User: The target is a NifU-like N terminal domain-containing protein from Halomonas.

Target sequence: MTRPEALTRTLRLPDCLERGLRTRRAPPLPHLGEWVEMPQGLRARFSVAIRDDALADVRFEATPCATLVAYCQALAEHETERPLHATPGLDAKGLANLLHGVPPIRQGRAILAVAALRAALKMTTKEPSP

Starting nanobody: QLQLVETGGGLVKPGGSLRLSCVVSGFPISNLAMAWVRQAPGKELEWVSTIDGPYMLLYYEDSVRGRFTISTDNAKNTLYLQMSSLKPEDTAVYYCARANPDEPRDIGLFGPWGQGTQVTVSS

The predicted pose of the binder on its target:
């Protein structure tokens, strides 16, 4: 039985990595964010599709680093179907708490994933409805 | 009062490298978002790159990604732009500016600005 605690449960790094390696090859969605980078050659960008003022789909491209791919995938799954204006998006601390198995020295990569998604979300506000 | 001085411009051949410097006085650069913006002859200002110092987030315009590297030296309070694989279309006056971390490529929200340094890429 799926428990209501799904809103508080954590995700495991190997599971998110496996899914993320499959999904990061999908073509970008219409609202494509800019690349965001960190030192050490890390980069990510997200794209999103909007339906009924909610995120209908969330995709990403990222440096094939296990922790970054896992963070991006966990973020994409958490944010898919989120109402854009009724609920706040996940912040970097929340993302780091959501994904188990990341060594502390690499948990700062959650900042990169969240910044990249926010850049894509800014592209949705530049298309006012006629 | 925040003051910015660019140096390091010059004439370089295509494929060459050059490092621009922007010395910041009046405030610790580690607490700032800082940017490089360029203006080629007869063209509008074009955003090049931004660093959000507190979070170490880096942003690049697509045409320079992989060729240019933005960085800081907090001890010298200096912003850098390392340029490599330079092309004639990189010819411009390069400005440094304080950026807005919430809108890292929106030059309308930047300021103050330096006086600029000329980069010329020519055979």

All structures and binding outcomes here are predicted rather than measured.

What does the first trial, Leu57Tyr in the binder's CDR2, do? Numbering is sequential along each chain.

Reply: Leu57Tyr ranks worse than its parent, the starting design. Leu57 sits against a hydrophobic patch on the target, formed by strand residues Val36 and Met38 and helix residues Ile111, Leu112 and Ala115. With tyrosine, the binder has no reliable placement, perhaps because the larger ring fits that patch poorly.

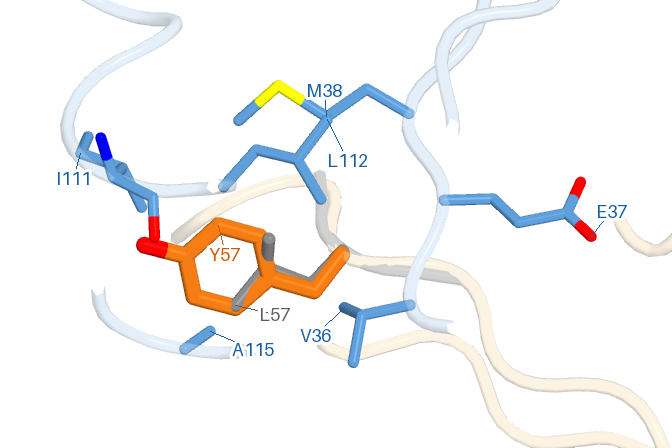
Leu57Tyr laid onto the parent's pose, with the old side chain gray, the new one orange, and target residues including Met38, Ile111 and Leu112 blue. Here and below, any dashes link polar atoms that lie close in one sampled model; a bond that most other predictions lack is treated as absent in the text.

User: What about Pro28Ser in CDR1?

Reply: It is predicted to be deleterious. Pro28 has no consistent contact with the target, yet the serine variant's pose is uncertain. The contacts do not explain this result.

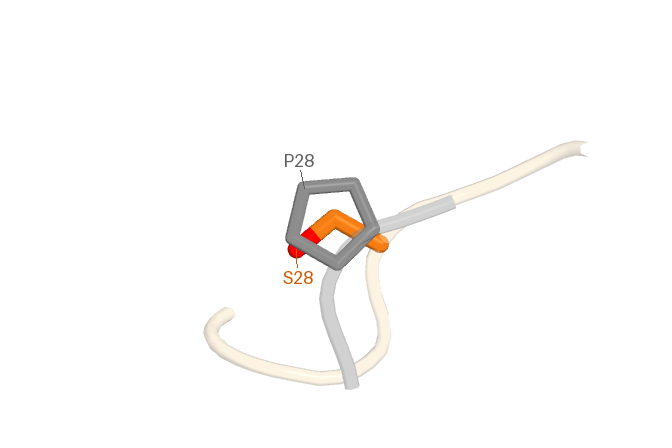
Pro28Ser, with no target residue close enough to draw.

User: How does Leu58Val in CDR2 fare?

Reply: Predicted affinity is lower. Leu58 forms a backbone-to-backbone hydrogen bond with target Glu37 and lies along Glu37, Met38 and Pro39. The valine variant cannot be placed with confidence; its shorter side chain may cover this strand less well.

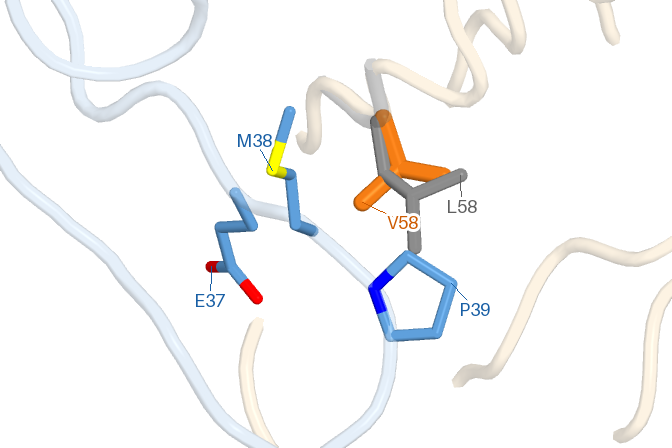
Leu58Val laid onto the parent's pose, beside target Glu37, Met38 and Pro39.

User: And Leu57Phe?

Reply: It ranks worse. Leucine's contacts with the hydrophobic patch give way to an uncertain pose. Phenylalanine is nonpolar and lacks tyrosine's hydroxyl, so the likely problem with both is the ring's size or shape.

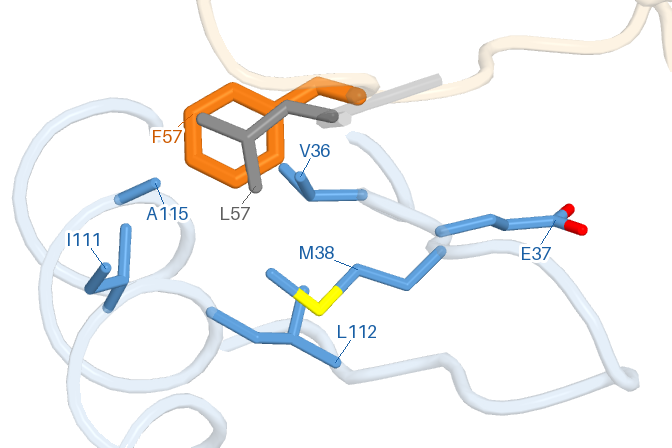
Leu57Phe among target Val36, Met38, Ile111, Leu112 and Ala115.

User: What happens with Leu58Lys?

Reply: This substitution is predicted to be deleterious. No dependable pose emerges to show whether the backbone bond survives. Lysine could in principle pair with target Glu37, but leucine's nonpolar surface seems to suit the strand better.

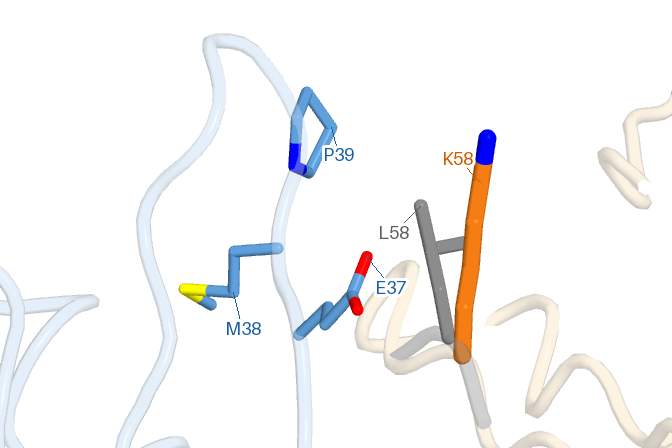
Leu58Lys alongside target Glu37, Met38 and Pro39.

User: What does Gly108Arg in CDR3 do?

Reply: It ranks far better and becomes the new parent. Neither glycine nor arginine touches the target consistently, so direct contacts do not account for the gain. Replacing a flexible glycine might steady the loop, though that is conjecture.

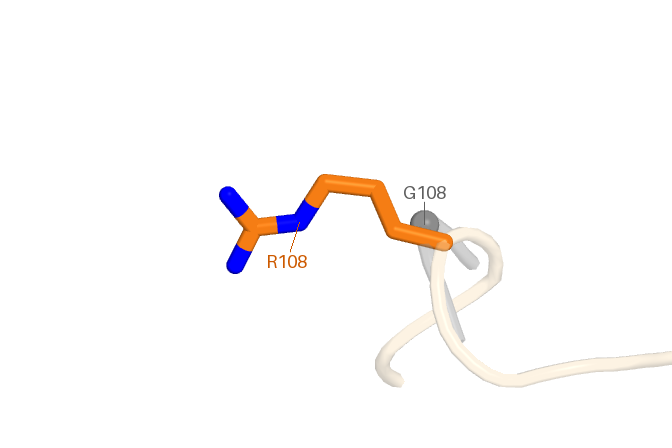
Gly108Arg, with no target residue near enough to show.

User: On that parent, how does Pro104Tyr in CDR3 compare?

Reply: Predicted affinity is much higher, and the parent now carries both Gly108Arg and Pro104Tyr. Proline only grazes target Glu34 and Lys122, whereas tyrosine hydrogen-bonds to Glu34, in a loop, and rests against Ala119, in a helix. Binder Arg105 also gains packing against Glu34, while binder Tyr59 loses it. The benefit could come from the new contacts or from releasing proline's constraint on the backbone; this trial cannot separate the two.

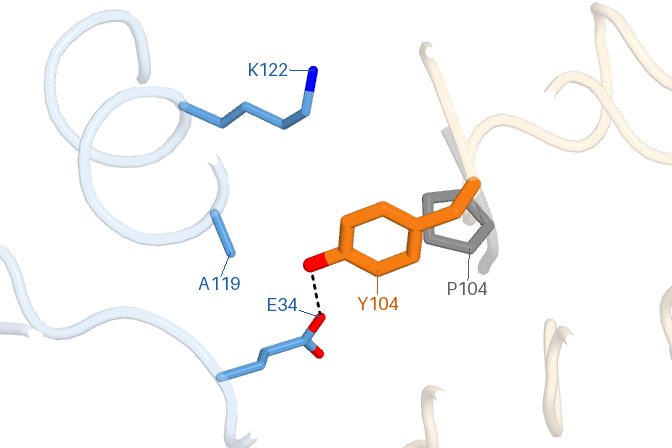
Pro104Tyr with target Glu34, Ala119 and Lys122.

User: What about Met56Ile in CDR2?

Reply: Met56Ile ranks worse. Both side chains touch target Pro39, so no lost contact explains the drop. Isoleucine branches next to the backbone, which may be awkward here.

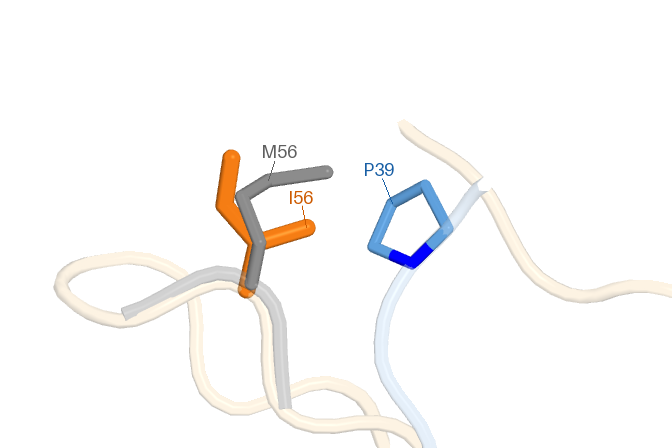
Met56Ile next to target Pro39.

User: How does Leu57Glu fare?

Reply: It is predicted to be strongly deleterious. In this parent, Leu57 nestles against target Met38, Ile111, Leu112 and Ala115, and with glutamate the binder finds no convincing pose. Burying a carboxylate among nonpolar side chains probably costs too much.

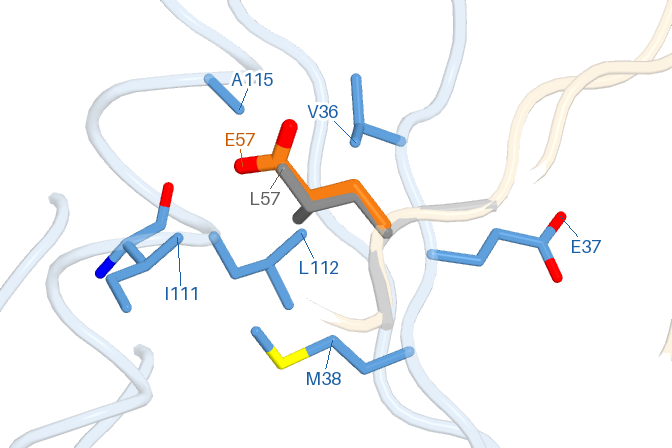
Leu57Glu laid onto the parent's pose, near target Met38, Ile111, Leu112 and Ala115.

User: And Tyr59Pro in CDR2?

Reply: Predicted affinity is far lower. Tyr59 leans on target Val36, while the proline variant has no reliable placement. Proline removes both the aromatic ring and the backbone NH, and it may distort the chain right beside binder Leu58's hydrogen bond to the target strand.

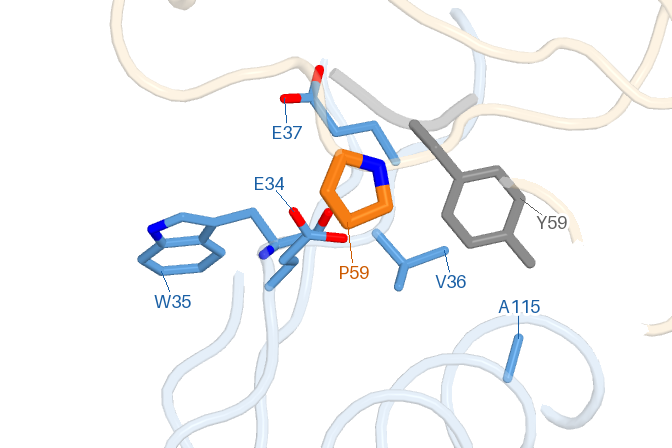
Tyr59Pro laid onto the parent's pose, near target Glu34, Trp35, Val36 and Glu37.

User: What comes of Met56Leu?

Reply: It is predicted to be neutral, and the parent keeps methionine. Leucine preserves the contact with target Pro39. Since isoleucine does too but ranks worse, the position of the branch plausibly matters more than methionine's sulfur.

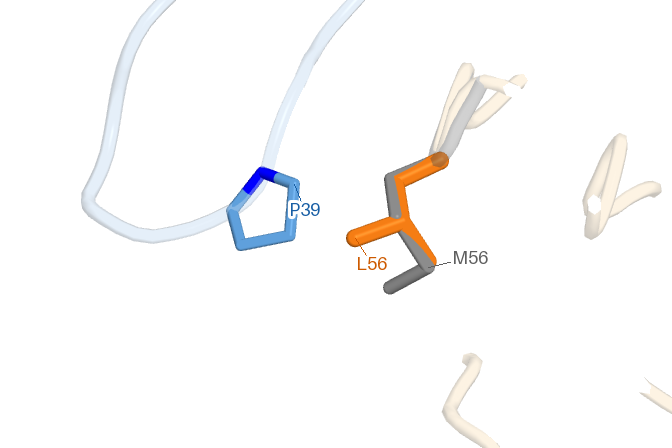
Met56Leu beside target Pro39.

User: What does Leu57Asn do?

Reply: It ranks far worse. Leucine's fit between the target's strand and helix is replaced by an unresolved binding mode. Asparagine is uncharged and roughly leucine-shaped, which suggests that polarity is enough to upset this contact.

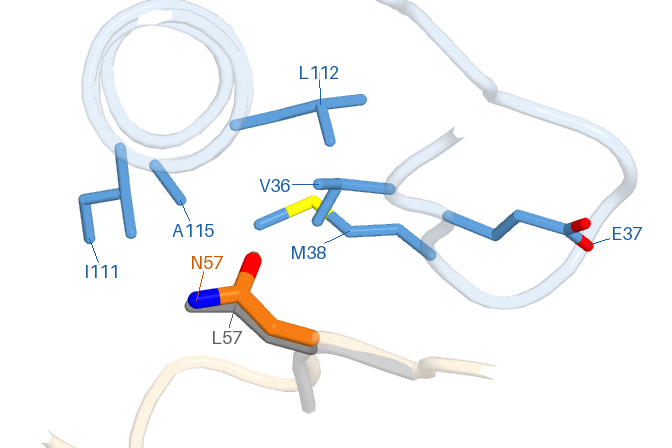
Leu57Asn laid onto the parent's pose, among target Met38, Ile111, Leu112 and Ala115.

User: How does Leu58Tyr compare?

Reply: Its predicted affinity is lower. Tyrosine keeps the backbone bond to target Glu37 and the packing against Glu37 and Met38, and it reaches Pro39, which leucine no longer contacts in this parent. However, binder Arg65 now lies near target Arg43. Repulsion between those positive charges may outweigh the added contact.

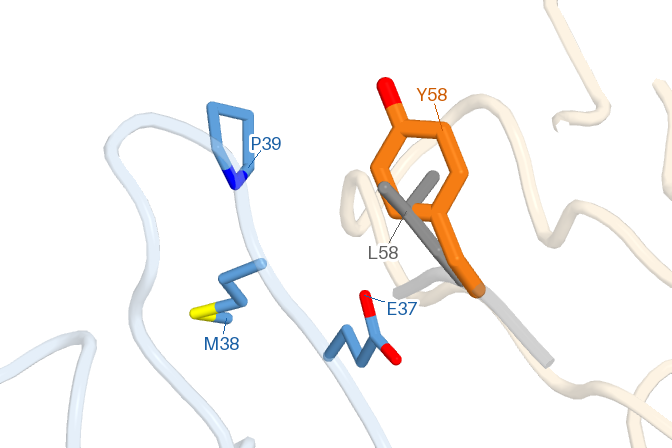
Leu58Tyr with target Glu37, Met38 and Pro39.

User: What about Tyr55Arg in CDR2?

Reply: This substitution is predicted to be strongly deleterious. Both residues lie against target Ile111, so the difference presumably comes from the nature of the contact. An aromatic face is a more natural partner for isoleucine than a flexible, charged side chain.

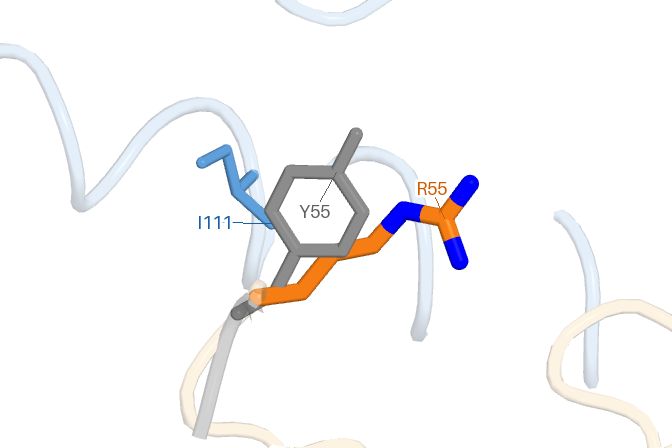
Tyr55Arg next to target Ile111.

User: And Leu57Ala?

Reply: Leu57Ala ranks far worse, and its pose is uncertain. Alanine is nonpolar, but a methyl group is probably too small to span target Met38, Ile111, Leu112 and Ala115 as leucine does.

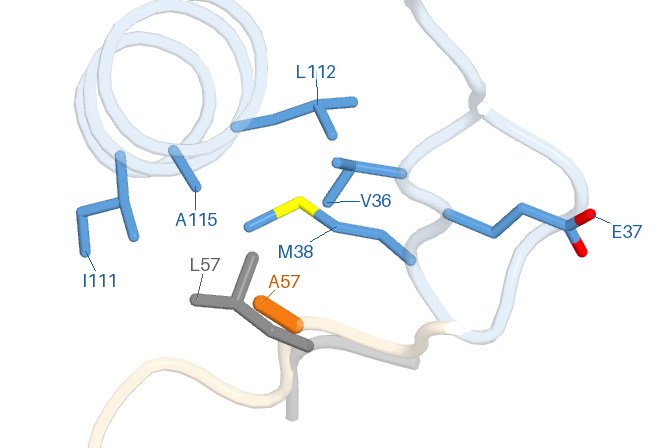
Leu57Ala with target Val36, Met38, Ile111, Leu112 and Ala115.

User: What happens with Tyr104Thr in CDR3?

Reply: It is predicted to be neutral, so tyrosine stays. Threonine merely brushes target Glu34, giving up the hydrogen bond and the Ala119 contact. Binder Glu103 loses its salt bridge to target Lys122, and packing against Glu34 passes from binder Arg105 back to Tyr59. That the ranking holds despite these losses suggests Pro104Tyr's gain owes more to removing proline than to tyrosine's particular contacts.

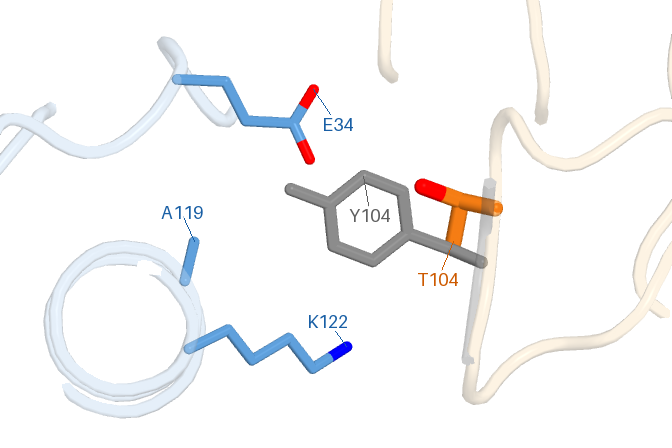
Tyr104Thr near target Glu34, Ala119 and Lys122.

User: Which design ranks best overall?

Reply: The one carrying Pro104Tyr and Gly108Arg. It ranks far better than the start, and its interface is predicted with confidence.

Final sequence: QLQLVETGGGLVKPGGSLRLSCVVSGFPISNLAMAWVRQAPGKELEWVSTIDGPYMLLYYEDSVRGRFTISTDNAKNTLYLQMSSLKPEDTAVYYCARANPDEYRDIRLFGPWGQGTQVTVSS

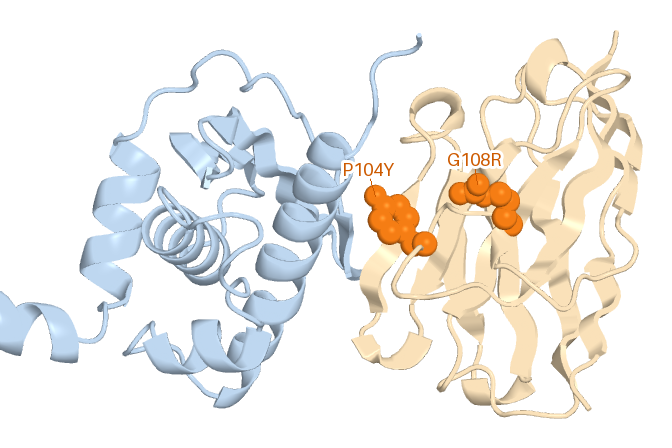
The whole final complex, with the target pale blue, the binder pale orange, and the side chains from Pro104Tyr and Gly108Arg as orange spheres.

User: What does this target want from a binder?

Reply: The predictions favor a largely hydrophobic CDR2 laid along the target strand from Val36 to Pro39 and against the neighboring helix. At binder position 57 they favor leucine: aromatic replacements rank worse, and charged, polar or tiny ones far worse. Position 58 supplies the backbone bond to target Glu37, with leucine preferred over valine, lysine and tyrosine. Around these, they favor binder Tyr55 against target Ile111, methionine or leucine at 56 against Pro39, and Tyr59 against Val36.

Polar contacts complete the modelled interface. Binder framework Arg65 pairs with target Glu37, binder Arg105 with target Glu34, and binder Asp102 and Glu103 with target Lys122, though no trial tests those binder positions. Both large predicted gains arise in CDR3, where tyrosine or threonine is favored over proline at 104, and arginine over glycine at 108 despite making no lasting target contact.

Besides replacing Leu57 or Leu58, the changes the predictions argue against are arginine at 55, isoleucine at 56, proline at 59 and serine at 28.